Side-chain changes in a nanobody designed against a polymerase beta nucleotidyltransferase domain protein

The target is a polymerase beta nucleotidyltransferase domain-containing protein from Bacillota.

Target sequence: MCNVDNREQLLLMVKKIVTHAFAGQPVRIYLFGSWARGEERPSSDIDIAIDHNGCVARSVFANAREMLDEAPVPYRVDLVDLTTATPELVAKVRDEGILWQD

Starting nanobody, numbered sequentially rather than by an antibody scheme: QVQLQESGGGLVQAGGSLRLSCAASGRSVFIYDEGWFRQAPGKEREFVAAINELDDSTKYVDSVKGRFTISRDNSKNTVYLEMNSLKPEDTAVYYCGAIVSYGARPDSESAYKYWGQGTQVTVSS

Structure prediction before any mutation:
Amino acid sequence: MCNVDNREQLLLMVKKIVTHAFAGQPVRIYLFGSWARGEERPSSDIDIAIDHNGCVARSVFANAREMLDEAPVPYRVDLVDLTTATPELVAKVRDEGILWQD
Amino acid sequence: QVQLQESGGGLVQAGGSLRLSCAASGRSVFIYDEGWFRQAPGKEREFVAAINELDDSTKYVDSVKGRFTISRDNSKNTVYLEMNSLKPEDTAVYYCGAIVSYGARPDSESAYKYWGQGTQVTVSS
């Protein structure tokens, strides 16, 4: 078996990769969207939000995306930088997001 | 790139204990497994123990089961090998290694892409 196909194992892998990629950075990390609500479909992206005060370098995001691209995850993982998001999206993440890292 | 640094080796009497550490730095790749191998003079490098990052499962060579314990502290990016009831035949250079490919066999030396420089463990009778 080349890919992780159990929901709990899949989310755990994504969580560990994202947490590792932002280790030592002043960020909060949330799962949001359909996967947070338990409403995911086979085509649903895994939506991850990164909340920070603008101190995280673009290279950290690029490295995180590369790690996620190489992971044995059969879903697209969408890594969203909340510093460039609309206030409505930020509020949505804070209302429905599942905190992975404080 | 991953850099691995072992520490904690030394001279100990038979029956004694040592704790080896393997600190990982360089955050460009995700590590799926970390393992310990050892090499005595004139012998092939042999598998000792490994721990999986995702599910914390462990694997040991039979000769160390019940005596050695591998563990991980994620806050320090460090893997430990606690060695108890040491015997003269445990004398070797101990190397830590990292697997960066999902699903590779942790007891296969060729699965490990990154290695530390090694730390000497000497067990006197």

All structures and binding outcomes here are computed predictions, and none has been checked by experiment.

The first mutant carries I31P in the nanobody's CDR1, where Ile31 has no stable contact with the target. Predicted affinity falls sharply relative to the starting design, which serves as the baseline, and no reliable complex is modelled. Lost contacts do not explain this, although proline restricts the backbone and may not suit the loop in this particular sequence.

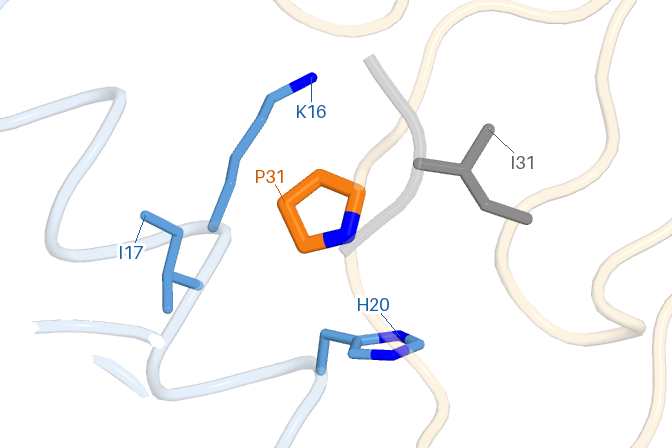
I31P overlaid on the baseline pose near target Lys16, Ile17 and His20, with the old side chain gray, the new one orange and target residues blue. Only one of the repeated predictions is pictured each time, with dashes for its possible hydrogen bonds; a bond that most other predictions lack is treated as absent in the text.

R27G removes the side chain of CDR1 Arg27, which makes a backbone hydrogen bond to target Asn63. The change is predicted to be tolerated, with no clear gain, and the baseline stands. Gly27 only grazes target Met67, suggesting that neither the arginine side chain nor that bond is essential.

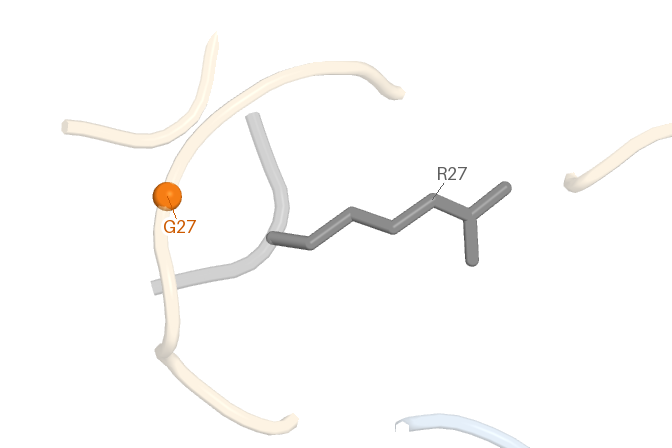
R27G, with the baseline nanobody overlaid on the new pose and no target residue close enough to draw.

In CDR3, Y102R replaces a tyrosine that packs against target Cys2, Val4, Met13 and Pro72. This is expected to reduce affinity severely, and the mutant has no dependable pose. The patch is largely nonpolar, so it probably suits a flat aromatic ring much better than a flexible, charged side chain.

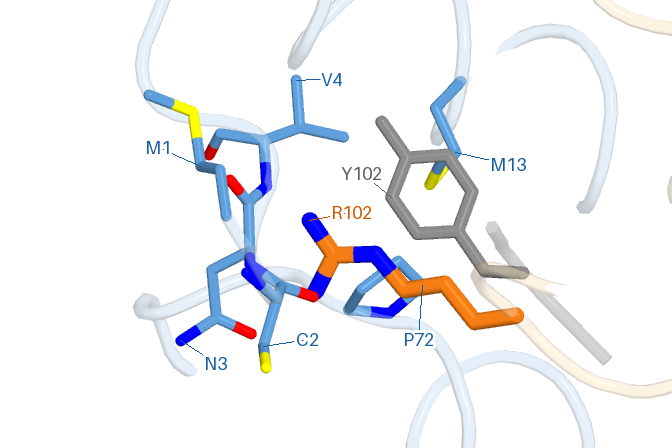
Y102R overlaid on the baseline pose, with target Cys2, Val4, Met13 and Pro72.

The next mutant combines L54F with Y102L. CDR2 Leu54 rests on target Met13, which is also part of the patch under the nanobody's Tyr102. Together the changes are predicted to be very damaging, leaving no credible binding mode. Both new residues are hydrophobic, so the fault may lie in shape, but it cannot be assigned to either position.

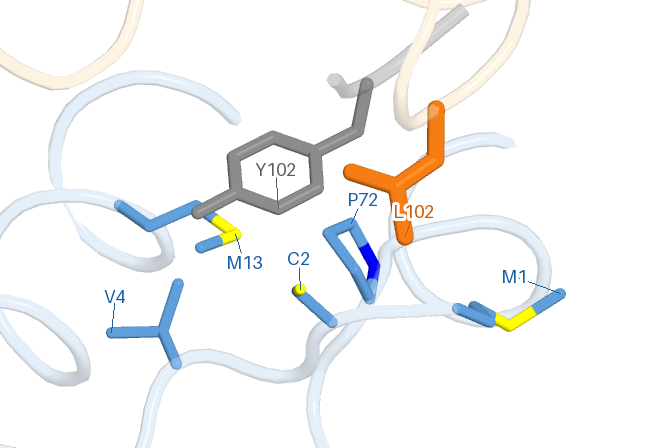
Y102L shown with target Cys2, Val4, Met13 and Pro72.

I31F enlarges a CDR1 residue with no lasting target contact, while L54I moves the branch point of the side chain that touches target Met13. Predicted affinity rises, and this mutant becomes the baseline. Ile54 now packs against target Leu12, Met13 and Lys16, Phe31 makes no stable contact, and the nanobody's Glu53 loses its backbone hydrogen bond to Lys16. Broader packing along the target helix is a plausible cause, although L54I is not tested alone.

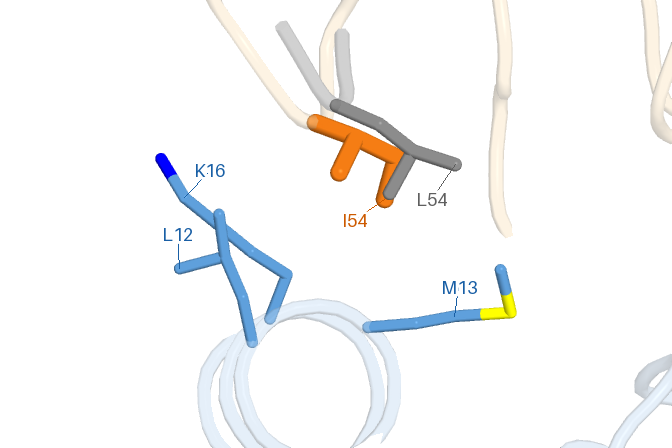
L54I shown with target Leu12, Met13 and Lys16.

On this baseline, S28A is paired with Y102L. CDR1 Ser28 lightly touches target Asn63 and Met67, and Tyr102 lies against target Met13 and Pro72. The pair is predicted to impair binding greatly, and no trustworthy pose emerges. Loss of the aromatic ring is the likelier cause, since the serine makes so little contact, but the two effects are not separated.

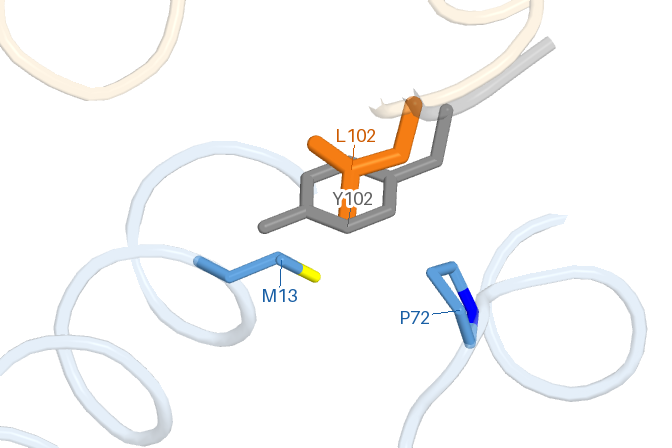
Y102L shown with target Met13 and Pro72.

Another mutant carries R27Y and Y102G. In the current baseline, Arg27 packs against and hydrogen-bonds to target His20, while Tyr102 covers target Met13 and Pro72. Predicted affinity falls steeply, with no convincing complex. Glycine offers no side chain to the nonpolar patch, which could account for the result whatever Tyr27 does.

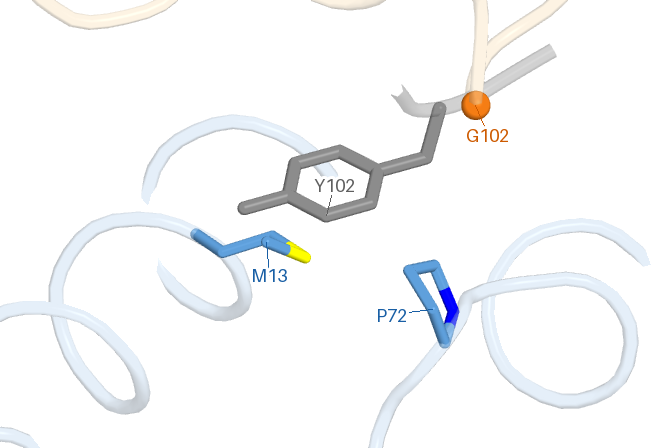
Y102G overlaid on the baseline pose, with target Met13 and Pro72.

F30Q and Y102M exchange two aromatic residues: CDR1 Phe30, which packs against target Lys16, Ile17 and His20, and Tyr102, on target Met13 and Pro72. A large reduction in affinity is expected, and the mutant cannot be placed reliably. Glutamine is polar and methionine is flexible, so either could be a poor substitute for a rigid ring.

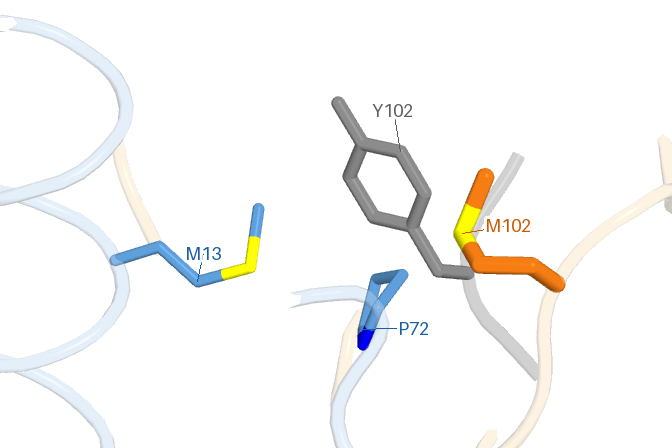
Y102M overlaid on the baseline pose, with target Met13 and Pro72.

Within CDR1, R27S shortens the residue bonded to target His20, and F31P replaces one that has no stable target contact. The combination is predicted to improve binding and is carried forward. Pro31 now packs against His20, while Ser27 only brushes target Asn63 and Met67. Elsewhere in the nanobody, Ser28 packs against target Glu66, Asp56 forms a salt bridge with target Lys16, and framework Ser75 makes a backbone-to-backbone hydrogen bond with target Gly24. These scattered gains suggest that the nanobody settles differently on the target. Given the earlier I31P result, the effect of proline seems to depend on other residues, perhaps Ser27 or Ile54.

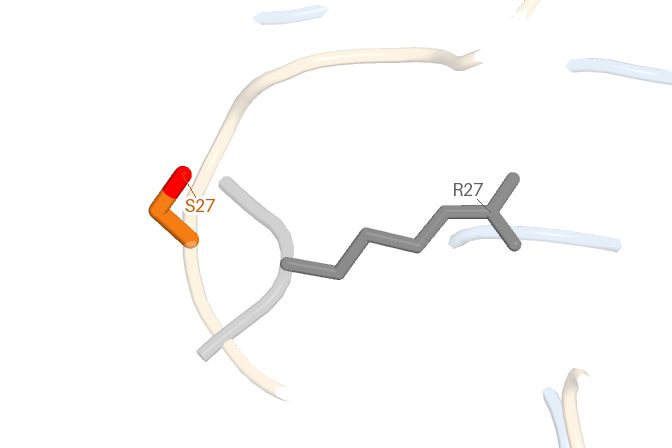
R27S, with the previous baseline overlaid on the new pose and no target residue close enough to draw.

Y32S and I54G each shrink a side chain beside target Met13. CDR1 Tyr32 packs against that methionine, and Ile54 spans target Leu12, Met13 and Lys16. Predicted affinity falls far below the baseline, and no dependable pose remains. The pair probably strips too much nonpolar surface from this part of the interface, though the share of each change is unknown.

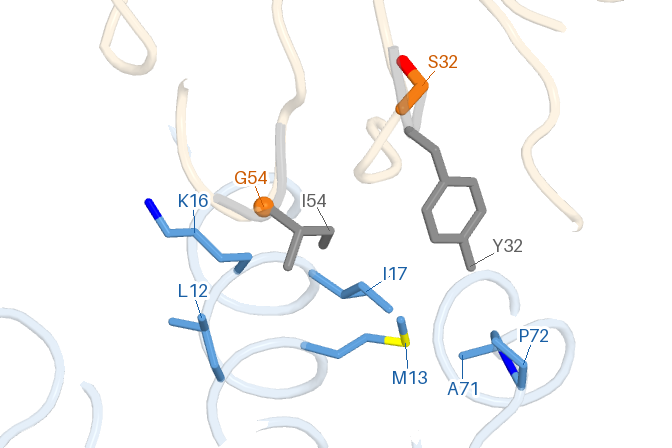
I54G and Y32S overlaid on the baseline pose, with target Leu12, Met13, Lys16, Ile17, Ala71 and Pro72.

S28E, V29G, E53H and Y102E together alter all three CDRs. Ser28 packs against target Glu66, Val29 grazes target His20 and Met67, Glu53 hydrogen-bonds to His20, and Tyr102 lies on target Val4, Met13 and Pro72. The set is predicted to be highly damaging and gives no reliable complex. No single cause is isolated, but Glu102 would put a charge on a nonpolar patch, and Glu28 could be repelled by target Glu66.

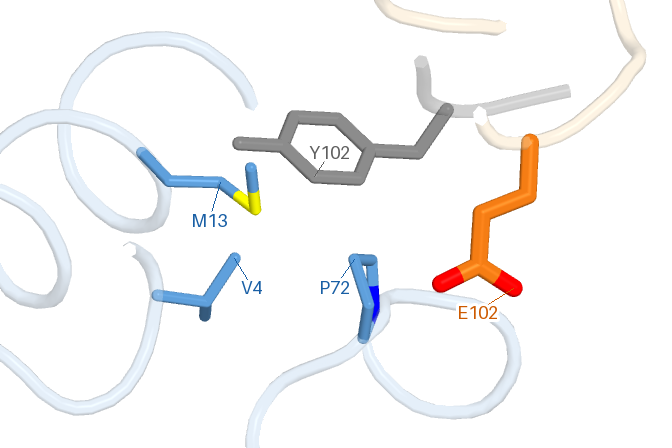
Y102E overlaid on the baseline pose, with target Val4, Met13 and Pro72.

G26Y and S27Y place adjacent rings in CDR1, where Gly26 has no stable target contact and Ser27 lightly touches target Asn63 and Met67. Predicted affinity is essentially unchanged, so the baseline is kept. Tyr26 packs against target His20, Tyr27 packs against Asn63, and Ser28 gains a backbone hydrogen bond to Asn63. However, framework Ser75 and Asn77 lose their hydrogen bonds to target Gly24 and His20, respectively. The gains and losses appear to cancel.

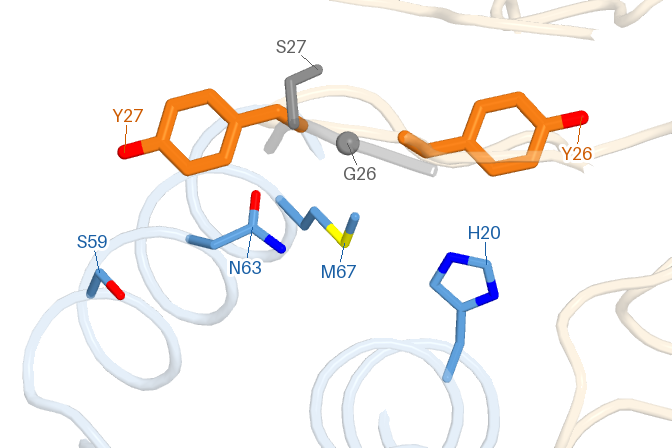
S27Y and G26Y shown with target His20, Ser59, Asn63 and Met67.

G26M and Y32M introduce methionine at a position with no stable contact and at one that packs against target Met13. The mutant is expected to reduce affinity greatly and lacks a credible pose. Because position 26 accepts a bulky tyrosine in the preceding mutant, loss of the Tyr32 ring is the stronger suspect.

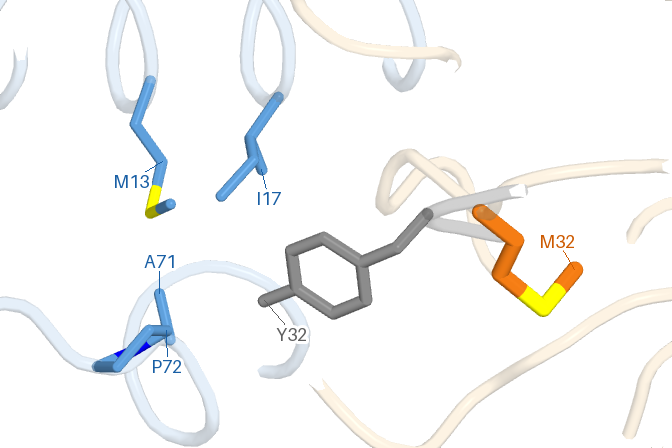
Y32M overlaid on the baseline pose, with target Met13, Ile17, Ala71 and Pro72.

F30I alone replaces the ring that now packs against target Lys16, Ile17, His20 and Met67. It is predicted to impair binding severely, and no convincing complex forms in the model. Hydrophobicity is apparently not enough here: a shorter, branched side chain probably cannot fill the space between the target helices as phenylalanine does.

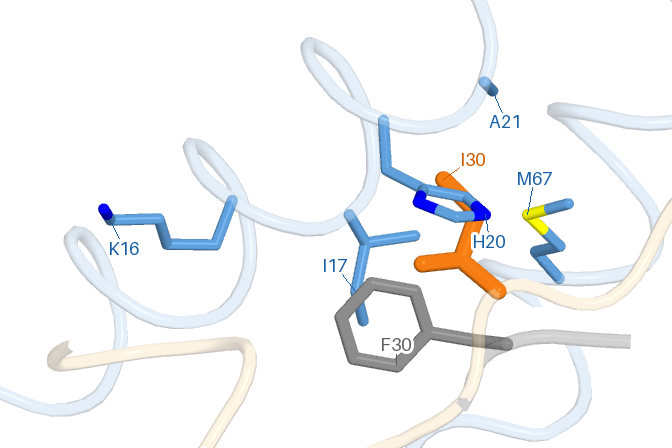
F30I overlaid on the baseline pose, with target Lys16, Ile17, His20 and Met67.

G26A adds a methyl group to the CDR1 glycine, which has no lasting contact with the target. The change is predicted to be advantageous and enters the baseline. Ala26 barely reaches target Asn63, too small a contact to explain the gain. Alanine may instead limit the flexibility of the loop without crowding its neighbours.

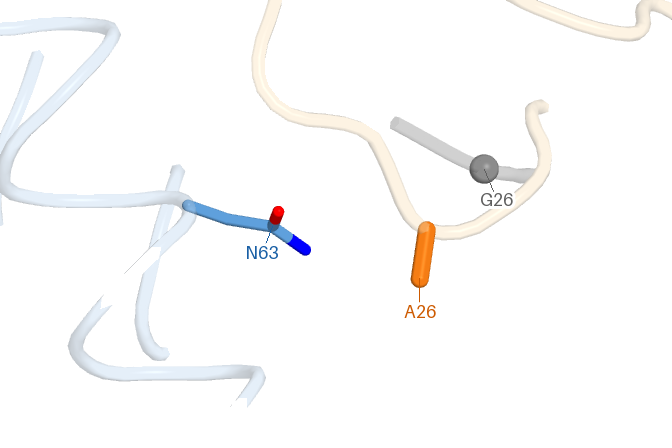
G26A shown with target Asn63.

The next mutant combines S27H, S28G, E53Q and R105E. In the baseline, Ser27 makes a backbone hydrogen bond to target Asn63, Ser28 packs against target Asn63 and Glu66, Glu53 grazes target Lys16 and His20, and CDR3 Arg105 has no stable contact. The set is expected to enhance affinity, and all four changes are kept. Gln53 both hydrogen-bonds to and packs against His20. Ala26 and Gly28 make backbone hydrogen bonds to Asn63, which His27 only brushes. Glu105 makes no stable contact, and Phe30 no longer packs against target Met67. A neutral amide at His20 and a better-placed CDR1 backbone could both contribute, but neither is isolated.

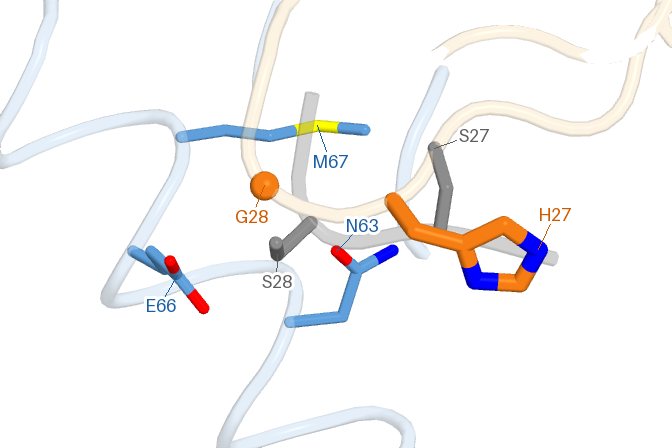
S28G and S27H shown with target Asn63, Glu66 and Met67.

Y32I replaces a tyrosine that, in this baseline, lightly touches target Met13, Ile17, Ala71 and Pro72. Predicted affinity falls, and the change is not retained. Ile32 has no stable target contact, and Ile54 loses its packing against target Lys16, although Phe30 regains target Met67 and Tyr102 gains target Ala71. The tyrosine may therefore help position the neighbouring side chains despite its own light contacts.

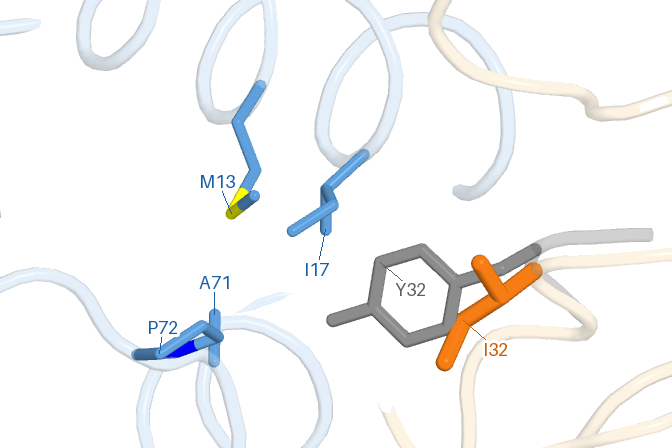
Y32I shown with target Met13, Ile17, Ala71 and Pro72.

The best design overall differs from the start by G26A, R27H, S28G, I31P, E53Q, L54I and R105E. It has a confidently modelled interface and is predicted to bind far better than the starting nanobody.

Final sequence: QVQLQESGGGLVQAGGSLRLSCAASAHGVFPYDEGWFRQAPGKEREFVAAINQIDDSTKYVDSVKGRFTISRDNSKNTVYLEMNSLKPEDTAVYYCGAIVSYGAEPDSESAYKYWGQGTQVTVSS

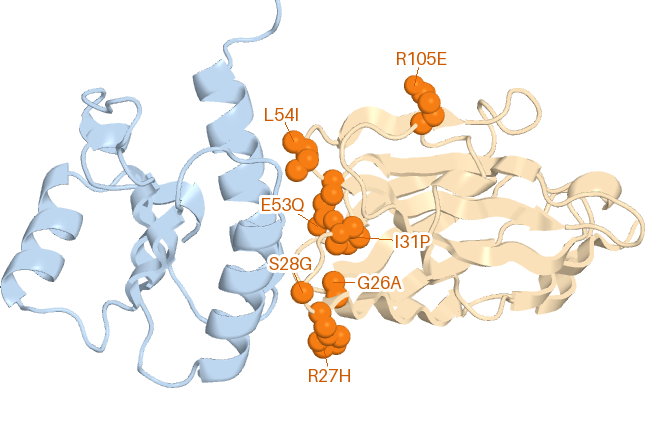
The whole final complex, with the target pale blue, the nanobody pale orange and the side chains that differ from the start as orange spheres.

For this target, the predictions favor a core of well-shaped hydrophobic side chains: Phe30 against target Lys16, Ile17 and His20, Tyr102 on target Met13 and Pro72, and Ile54 along target Leu12, Met13 and Lys16, with Tyr32 in support. Single changes show the importance of positions 30, 32 and 102, while the evidence for position 54 comes only from combinations. Other aromatic residues at the three ring positions remain untested.

Around that core, the predictions favor polar partners. Target His20 hydrogen-bonds with the nanobody's Gln53 and framework Arg72 and Asn77, and it packs against Pro31, a residue whose value depends on context. Asp56 supplies a negative charge for target Lys16, and the Ser75 backbone pairs with target Gly24. Target Asn63 is met by the backbone of the small residues Ala26 and Gly28, whereas position 27 accepts varied side chains.

The models argue against replacing Phe30, Tyr32 or Tyr102 with non-aromatic residues, even hydrophobic ones, and against placing charge on the patch formed by target Met13 and Pro72. Added bulk at positions 26 and 27 brings no predicted benefit when its new contacts come at the cost of framework hydrogen bonds.